Shaping a minibinder against leucine-responsive regulatory protein

The target, from leucine-responsive regulatory protein: MLDATDRRILKVLQQDGRITNTDLAERVHLSATATAERMKRLVREGYIEHFSASLNPKMVDRGLLVFVEIRLDRTSPEIFDAFKIAVERSTDIMECHMVAGGFDYLMKSRVKDMEAYRAFLSDVVLALPGVRETHTYAVMEEIKDTHILPV

The starting binder, 70 residues long: GEEEIIETVEAEPKTKNPKILKEGEKMLKVLKEIIEEAKKKGRKEVNDTLEVGNEKDYYRVTAKLLIKKN

Folding the sequences together gives this model.
């Protein structure tokens, strides 16, 4: 289970994943050895899944955020599994969640602009197995979008 | 037999905001192109909606295509 020191380590790492072990140890008031052992355990036990860079979407030509409501054709159970596999293989789909409500999945993607969205809809979304209906919300303003979890 | 084709692209510009209007016109063009592409590829059914704005100030475009034989 997470203790208070583990939580402090996680808070620091979510802000600076490239922090050196020495600097991390100083911030959480542990020896370098104890910090390294806690880090190793946090990774091993799955509290930390991976380290990655966070990119500025506009600077990499991904400035248009879209959310897509998807309804599948419910003619067979195989459609749902095929859809999931196709979504998992796509690099253009950032999130896809089965939801309770008036549609089946909520999908998130970032494309360059409306012209790029056309290609995304036709070549990626409509190519997914069983897609019967889509409803896309183009985001006008991003107020907050973070992967940081409060701990 | 004969084919029955139902094709609509409906625009709902519920806004006077120039930025939303400009984006909405792009969405209209996109969905018209999607319909034409679907017909060329032999798709029998399209049902796609694009929307920008908020509840009170929006531009919505809906494209529907249904091709069936009688």

The site on the target consists of a helical stretch, bearing Met114, Tyr117, Arg118, Leu121 and Leu126, and a neighbouring strand that leads to Met140 in a loop. The binder's second strand pairs with that strand, Asn47, Thr49 and Glu51 making backbone hydrogen bonds to the target's Thr134, Thr136 and Ala138. The binder's helix lies across the target's Met140, Met114 and Arg118.

All structures and outcomes here are computed estimates of how good the interface is, and none has been checked by experiment. Each mutant is compared with the parent sequence, the best design up to that point. Residues numbered above 100 are the target's, and the rest are the binder's unless stated otherwise.

Problem. Is binding gained or reduced with proline in place of Gly53?

Solution. Greatly reduced, the prediction says. Gly53 sits in the loop just beyond the pairing strand and grazes Met140, whereas the mutant has no reliable placement on the target. Proline's ring restricts the backbone and may forbid a turn that glycine allows. The parent sequence stays.

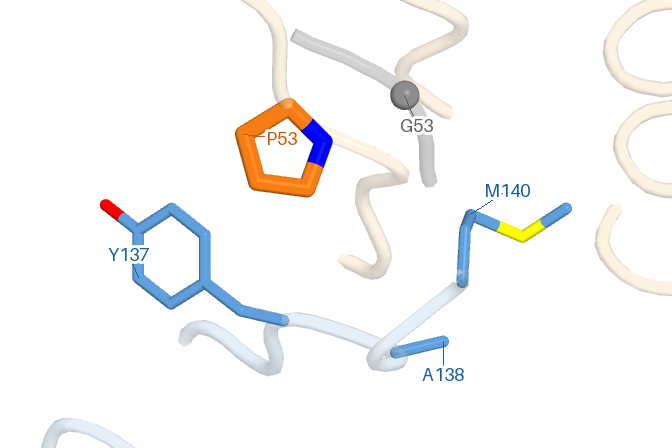
Proline in place of Gly53 near the target's Tyr137, Ala138 and Met140, with the old residue gray, the new one orange and target residues blue. These views use one predicted model apiece and draw its polar contacts as dashes; the text follows the consensus of the predictions, so the two can differ.

Problem. We need a binder at least as good as the parent sequence. Does methionine in place of Leu50, with alanine in place of Val52, clear that bar?

Solution. Yes, it is predicted to roughly match it. On the pairing strand, Met50 keeps leucine's contacts with Tyr117 and Thr136 and also reaches Met114. Ala52 still rests on Met140, now joined by Glu23. The longer side chain may offset the shorter one, and neither is kept.

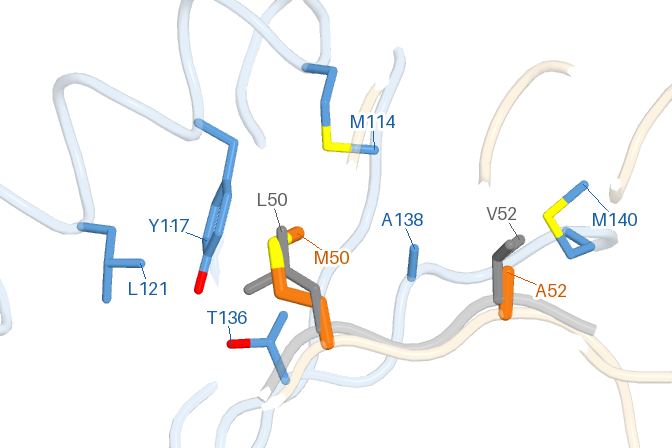
Methionine in place of Leu50 and alanine in place of Val52, with the target's Met114, Tyr117, Thr136 and Met140.

Problem. In which direction does isoleucine in place of Glu3 push binding?

Solution. Nowhere; predicted binding stays put. This position is on the binder's first strand, and neither residue makes lasting contact with the target, which probably explains the indifference. Glu3 remains.

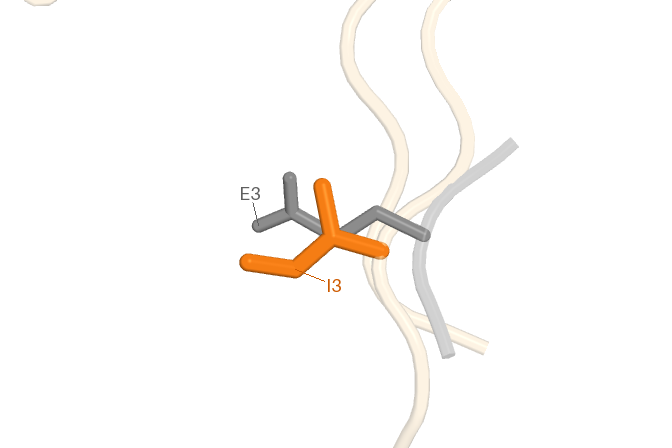
Isoleucine in place of Glu3, with no target residue close enough to draw.

Problem. Would histidine in place of Lys26 make the binder hold the target any differently?

Solution. Yes, more weakly, as modelled. Both helix residues lie against Met114, but in the mutant Glu33 comes near the likewise negative Glu115, and Ile34 loses touch with Ser122. Repulsion and looser helix packing may account for the loss, so Lys26 stays.

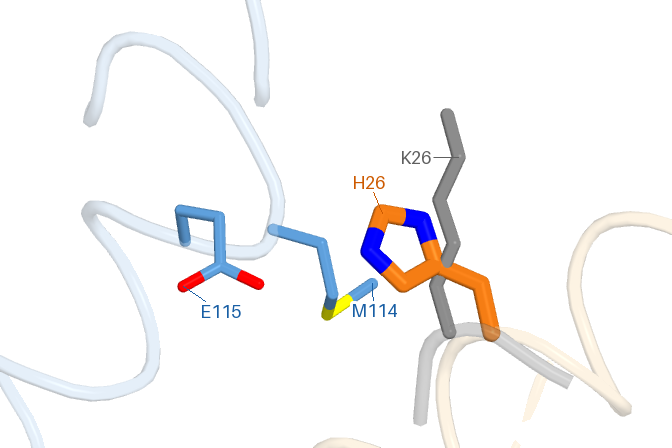
Histidine in place of Lys26, beside the target's Met114 and Glu115.

Problem. Do we gain or lose binding with methionine in place of Glu51?

Solution. We lose predicted binding. Besides pairing through its backbone, Glu51 hydrogen-bonds to His135 and leans on Tyr137. With methionine, the binder's position becomes uncertain. Glutamate's polar side chain may help hold the strands in register, and it is retained.

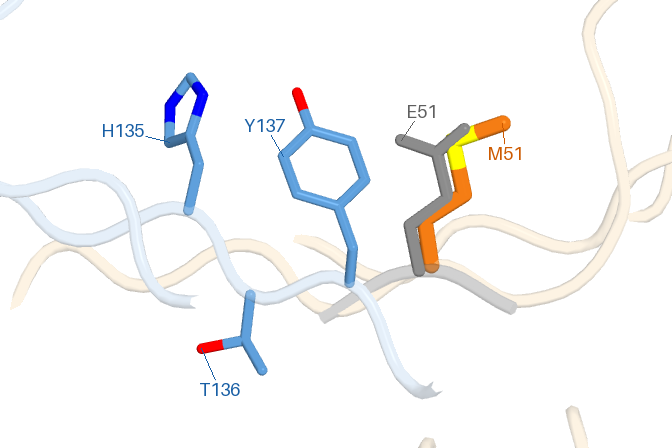
Methionine in place of Glu51, with the target's His135, Thr136 and Tyr137.

Problem. Does a mutant with glutamate in place of both Ile6 and Lys40 measure up to the parent sequence?

Solution. Yes, it is computed to be about level. Position 6 on the first strand and position 40 on the helix have no persistent target contact before or after, so the added negative charge seems to matter little there. Neither change goes forward.

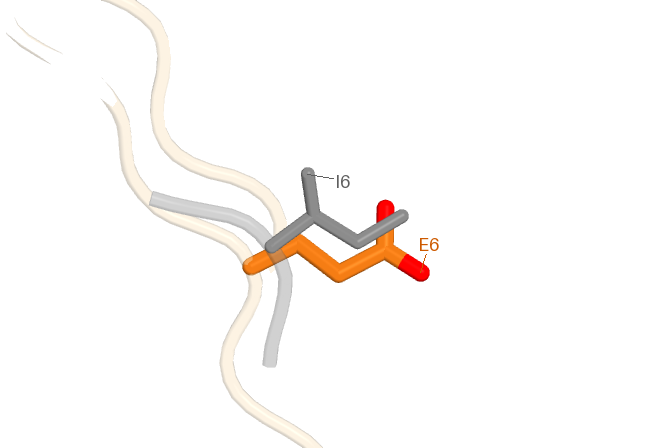
Glutamate in place of Ile6, with no target residue near enough to show.

Problem. Which way does methionine in place of Glu23 move binding?

Solution. Upward, by prediction. Glu23, on the helix, only brushes Met114, while methionine settles against it. A flexible nonpolar chain is plausibly a better cover for this hydrophobic spot than a carboxylate, which prefers water. Met23 enters the parent sequence.

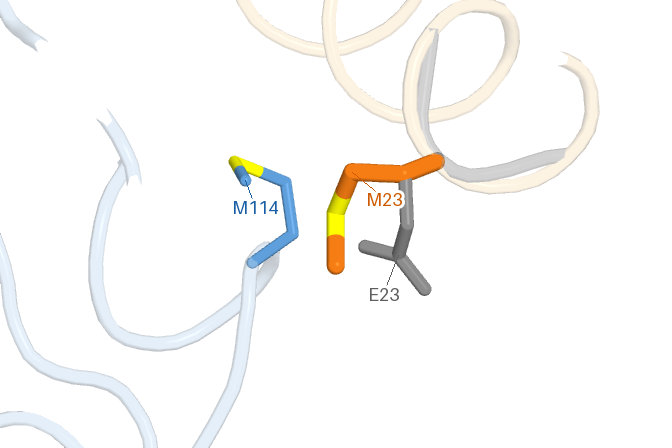
Methionine in place of Glu23, next to the target's Met114.

Problem. Would isoleucine in place of Leu50 make any difference to binding?

Solution. Yes, it is expected to be stronger. Both isomers contact Tyr117 and Thr136, and neighbouring Glu51 now also presses against His135. Isoleucine branches close to the backbone and favors strand conformations, so it may steady the pairing strand. Ile50 is carried forward.

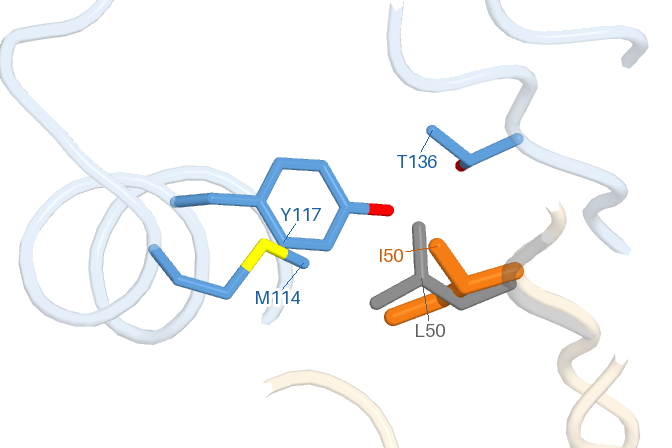
Isoleucine in place of Leu50, among the target's Met114, Tyr117 and Thr136.

Problem. Is binding gained or reduced with valine in place of Ile34?

Solution. Neither; the prediction is essentially unchanged. From the helix, isoleucine touches Arg118, Leu121 and Ser122, while the shorter valine reaches only Leu121. New polar contacts may compensate: Glu37 hydrogen-bonds to Ser122, Lys41 forms a salt bridge with Asp123, and Arg43 bonds to the backbone of Leu126. This mutant is not adopted.

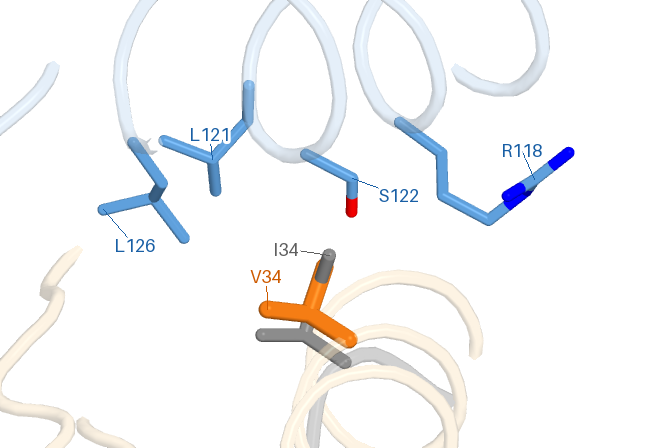
Valine in place of Ile34, with the target's Arg118, Leu121, Ser122 and Leu126.

Problem. With glutamine in place of Asp48 and tryptophan in place of Gly53, is the binder at least as good as the parent sequence?

Solution. No, it is predicted to fall far short. On the strand, Gln48 keeps aspartate's hydrogen bond to Thr134 but trades packing against Leu121 for Leu126 and Thr134. Trp53, for all its bulk, merely skims Tyr137 and Met140. The earlier proline result casts suspicion on losing glycine, though either change could be responsible. Both are dropped.

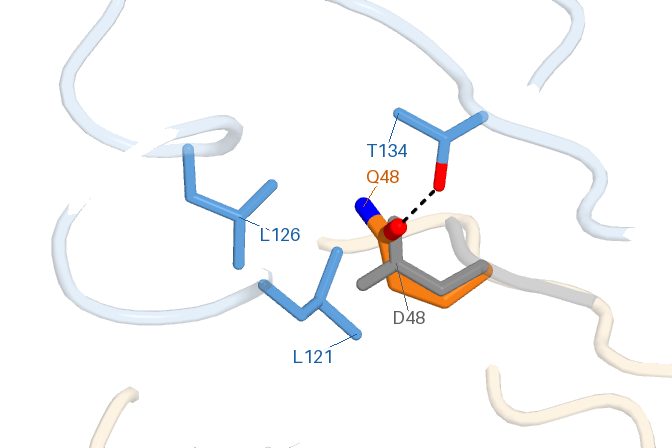
Glutamine in place of Asp48, near the target's Leu121, Leu126 and Thr134.

Problem. Where does binding go with isoleucine in place of Met27 and tryptophan in place of Val30?

Solution. Steeply downward, as computed. Both original helix residues sit against Met114, and Val30 also meets Arg118. The mutant finds no dependable binding arrangement. Tryptophan may be too large to fit between the helices, but its effect cannot be separated from isoleucine's. Neither is kept.

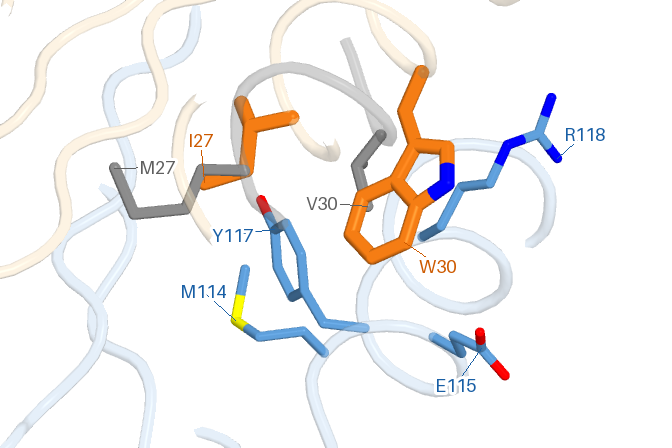
Isoleucine in place of Met27 and tryptophan in place of Val30, facing the target's Met114, Glu115, Tyr117 and Arg118.

Problem. Would valine in place of Ile34, together with alanine in place of Asp48, alter binding?

Solution. Yes, modelled binding is stronger. Val34 again keeps only Leu121, with the same new polar contacts from Glu37, Lys41 and Arg43. Ala48 gives up the hydrogen bond to Thr134 and hardly reaches Leu121, and Lys19 slips off Met140. Since valine alone is neutral, alanine makes the difference, at least alongside valine. Perhaps stripping water from aspartate beside a leucine costs more than its hydrogen bond repays. Both changes join the parent sequence.

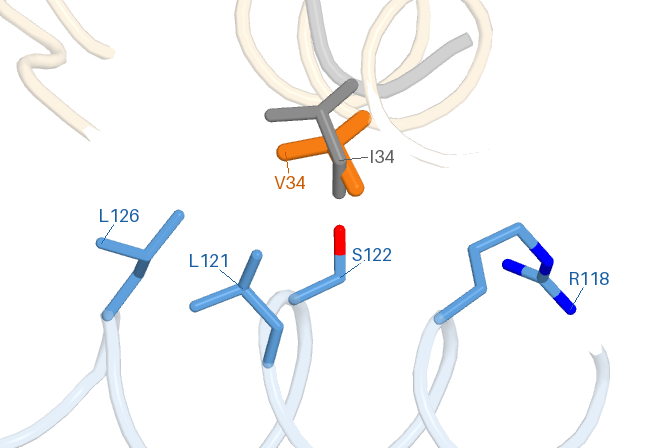
Valine in place of Ile34, opposite the target's Arg118, Leu121, Ser122 and Leu126.

Problem. Does binding rise or fall with leucine in place of Lys19 and tryptophan in place of Met23?

Solution. It falls, in the prediction. On the helix, Leu19 rests on Met140, which lysine only grazes, and Ile20 gains contact there too. Trp23 extends beyond Met114 to the target's Leu64, Ala138 and Met140. These added contacts do not explain the loss. The parent sequence stands.

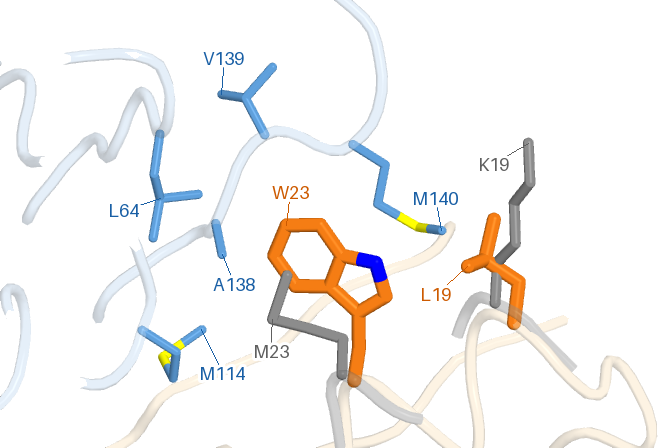
Leucine in place of Lys19 and tryptophan in place of Met23, with the target's Leu64, Met114, Ala138 and Met140.

Problem. Does histidine in place of Thr49 meet the standard of the parent sequence?

Solution. No, its predicted binding falls short. Histidine preserves the backbone bonds to Thr134 and Thr136 and the contact with His135, and it adds packing and a hydrogen bond to Glu133. The cause is not evident in the contacts, though threonine's stronger preference for strands may matter. Thr49 stays.

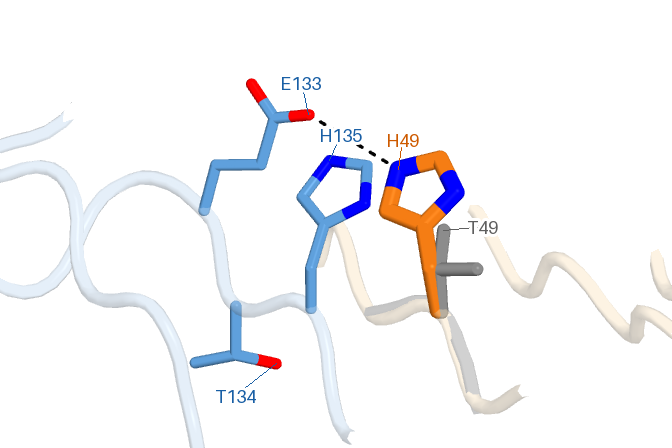
Histidine in place of Thr49, alongside the target's Glu133, Thr134 and His135.

Problem. In which direction do arginine in place of Glu33 and glutamine in place of Glu37 push binding?

Solution. Neither way; computed binding holds about steady. Both helix glutamates form salt bridges with Arg118. Arg33 instead pairs with Glu115, while placing its positive charge near Arg118. Gln37 hydrogen-bonds to Arg118 and Ser122 and removes a negative charge from beside Asp123. Gains and losses appear to cancel, and the mutant is set aside.

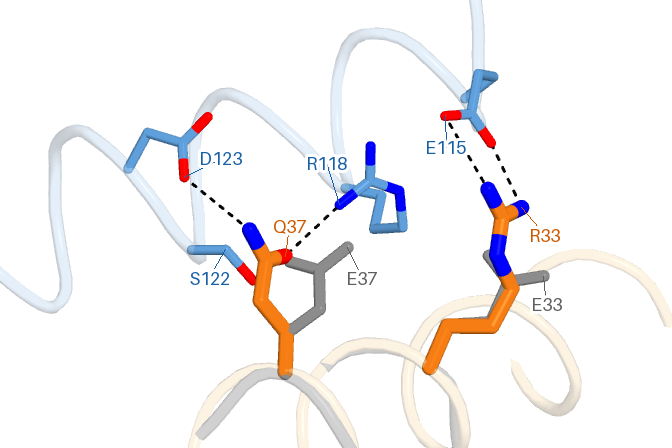
Arginine in place of Glu33 and glutamine in place of Glu37, with the target's Glu115, Arg118, Ser122 and Asp123.

Problem. With alanine in place of Val30 and aspartate in place of Glu37, would the mutant bind any differently from the parent sequence?

Solution. Yes, it is predicted to bind more strongly. Ala30 still touches Met114 and Arg118, while Val34 now reaches Arg118 and Ile50 reaches Met114. Asp37 loses glutamate's bonds to Arg118 and Ser122 and remains near Asp123. Shorter side chains may let the helices sit closer, although neither change is tested alone. Both are carried forward.

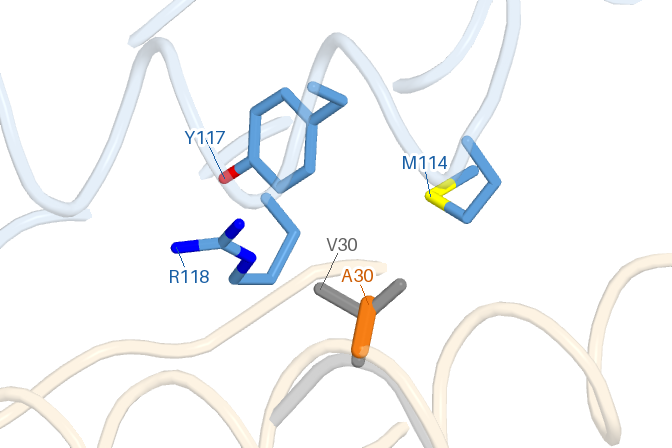
Alanine in place of Val30, near the target's Met114, Tyr117 and Arg118.

Problem. Is anything gained or lost with phenylalanine in place of Ile20?

Solution. No, modelled binding is much the same. Either side chain lies on Met140 from the early part of the helix, suggesting that isoleucine already supplies what hydrophobic contact is useful here. Ile20 remains.

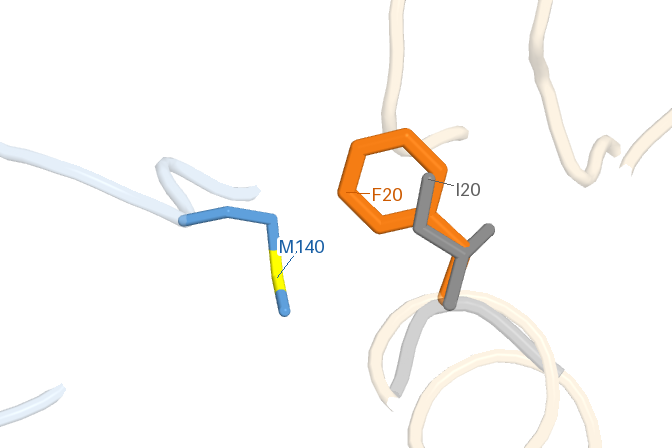
Phenylalanine in place of Ile20, beside the target's Met140.

Problem. Can a mutant with leucine in place of Ala48 and isoleucine in place of Val52 keep up with the parent sequence?

Solution. Yes, the two are predicted to be about equal. Leu48 nestles against Leu121, Leu126 and Thr134, where alanine makes little contact, and Ile52 meets Ala138 and Met140 as valine does. Arg43 and Asn47 gain hydrogen bonds to the backbones of Val131 and Arg132 respectively, but Lys41 and Arg43 lose theirs to the backbone of Ser122. It looks like an even trade, and neither change is kept.

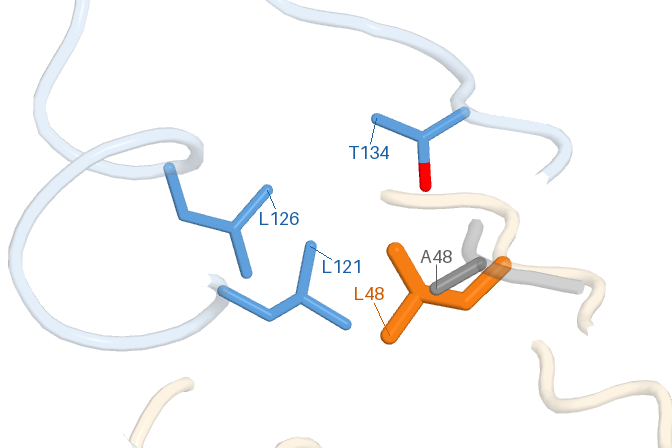
Leucine in place of Ala48, with the target's Leu121, Leu126 and Thr134.

Problem. Which way does aspartate in place of Ala30 send binding?

Solution. Far downward, by prediction. Aspartate stays against Arg118 and forms a salt bridge with it, but loses alanine's contact with Met114. Confining a charge in this close, partly hydrophobic space probably costs more than the bridge returns. Ala30 is retained.

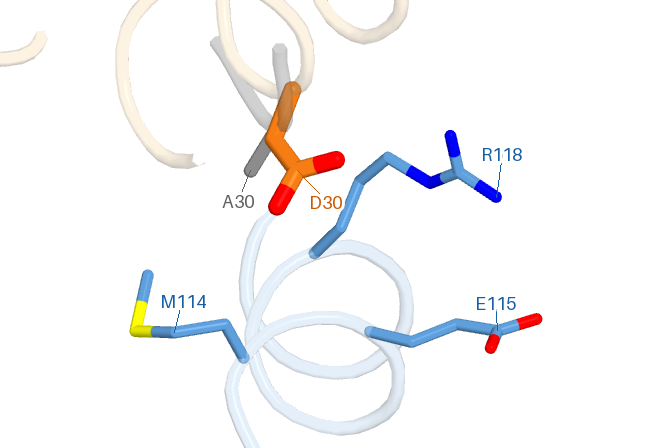
Aspartate in place of Ala30, facing the target's Met114, Glu115 and Arg118.

The best design overall carries Met23, Ala30, Val34, Asp37, Ala48 and Ile50. It is predicted to bind far better than the starting binder, and its interface is modelled with confidence.

Its sequence: GEEEIIETVEAEPKTKNPKILKMGEKMLKALKEVIEDAKKKGRKEVNATIEVGNEKDYYRVTAKLLIKKN

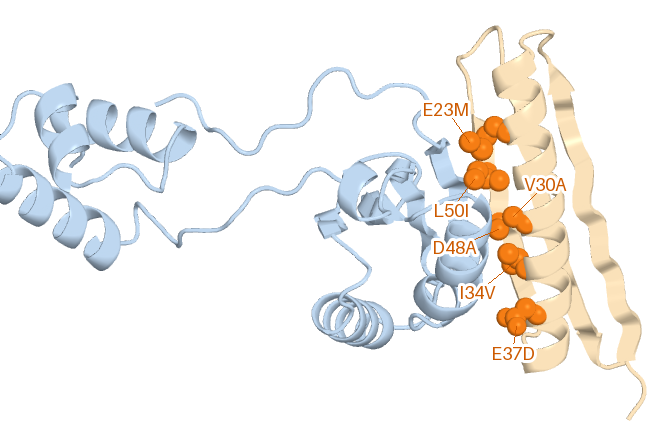
The whole final complex, with the target pale blue, the binder pale orange and the side chains that differ from the start as orange spheres.

What, then, does this target want? The predictions favor a binder strand that pairs with the target's backbone from Thr134 to Ala138. Along it they prefer the branched, strand-forming Thr49 and Ile50, glutamate at 51 for His135, and a modest nonpolar residue at 52 for Met140. Position 48 does better as alanine than as aspartate alongside Val34, and it appears to tolerate leucine. Glycine is the safest choice at 53, since both mutants lacking it fare far worse.

On the binder's helix, the predictions favor surrounding Met114 with Met23, Lys26, Met27 and a small nonpolar residue at 30. Hydrophobic side chains at 20 and 34 cover Met140 and Leu121. Glu33 and Lys41 supply salt bridges to Arg118 and Asp123, and Arg43 in the following loop holds the target's backbone, though the charges at 33 and 37 seem negotiable.

The predictions argue against aspartate at 30, proline at 53, histidine at 26 or 49, and methionine at 51. Tryptophan at 23, 30 or 53 is also suspect, although each is seen only in company with another change. At this site, a close fit from modest side chains seems to count for more than extra contacts.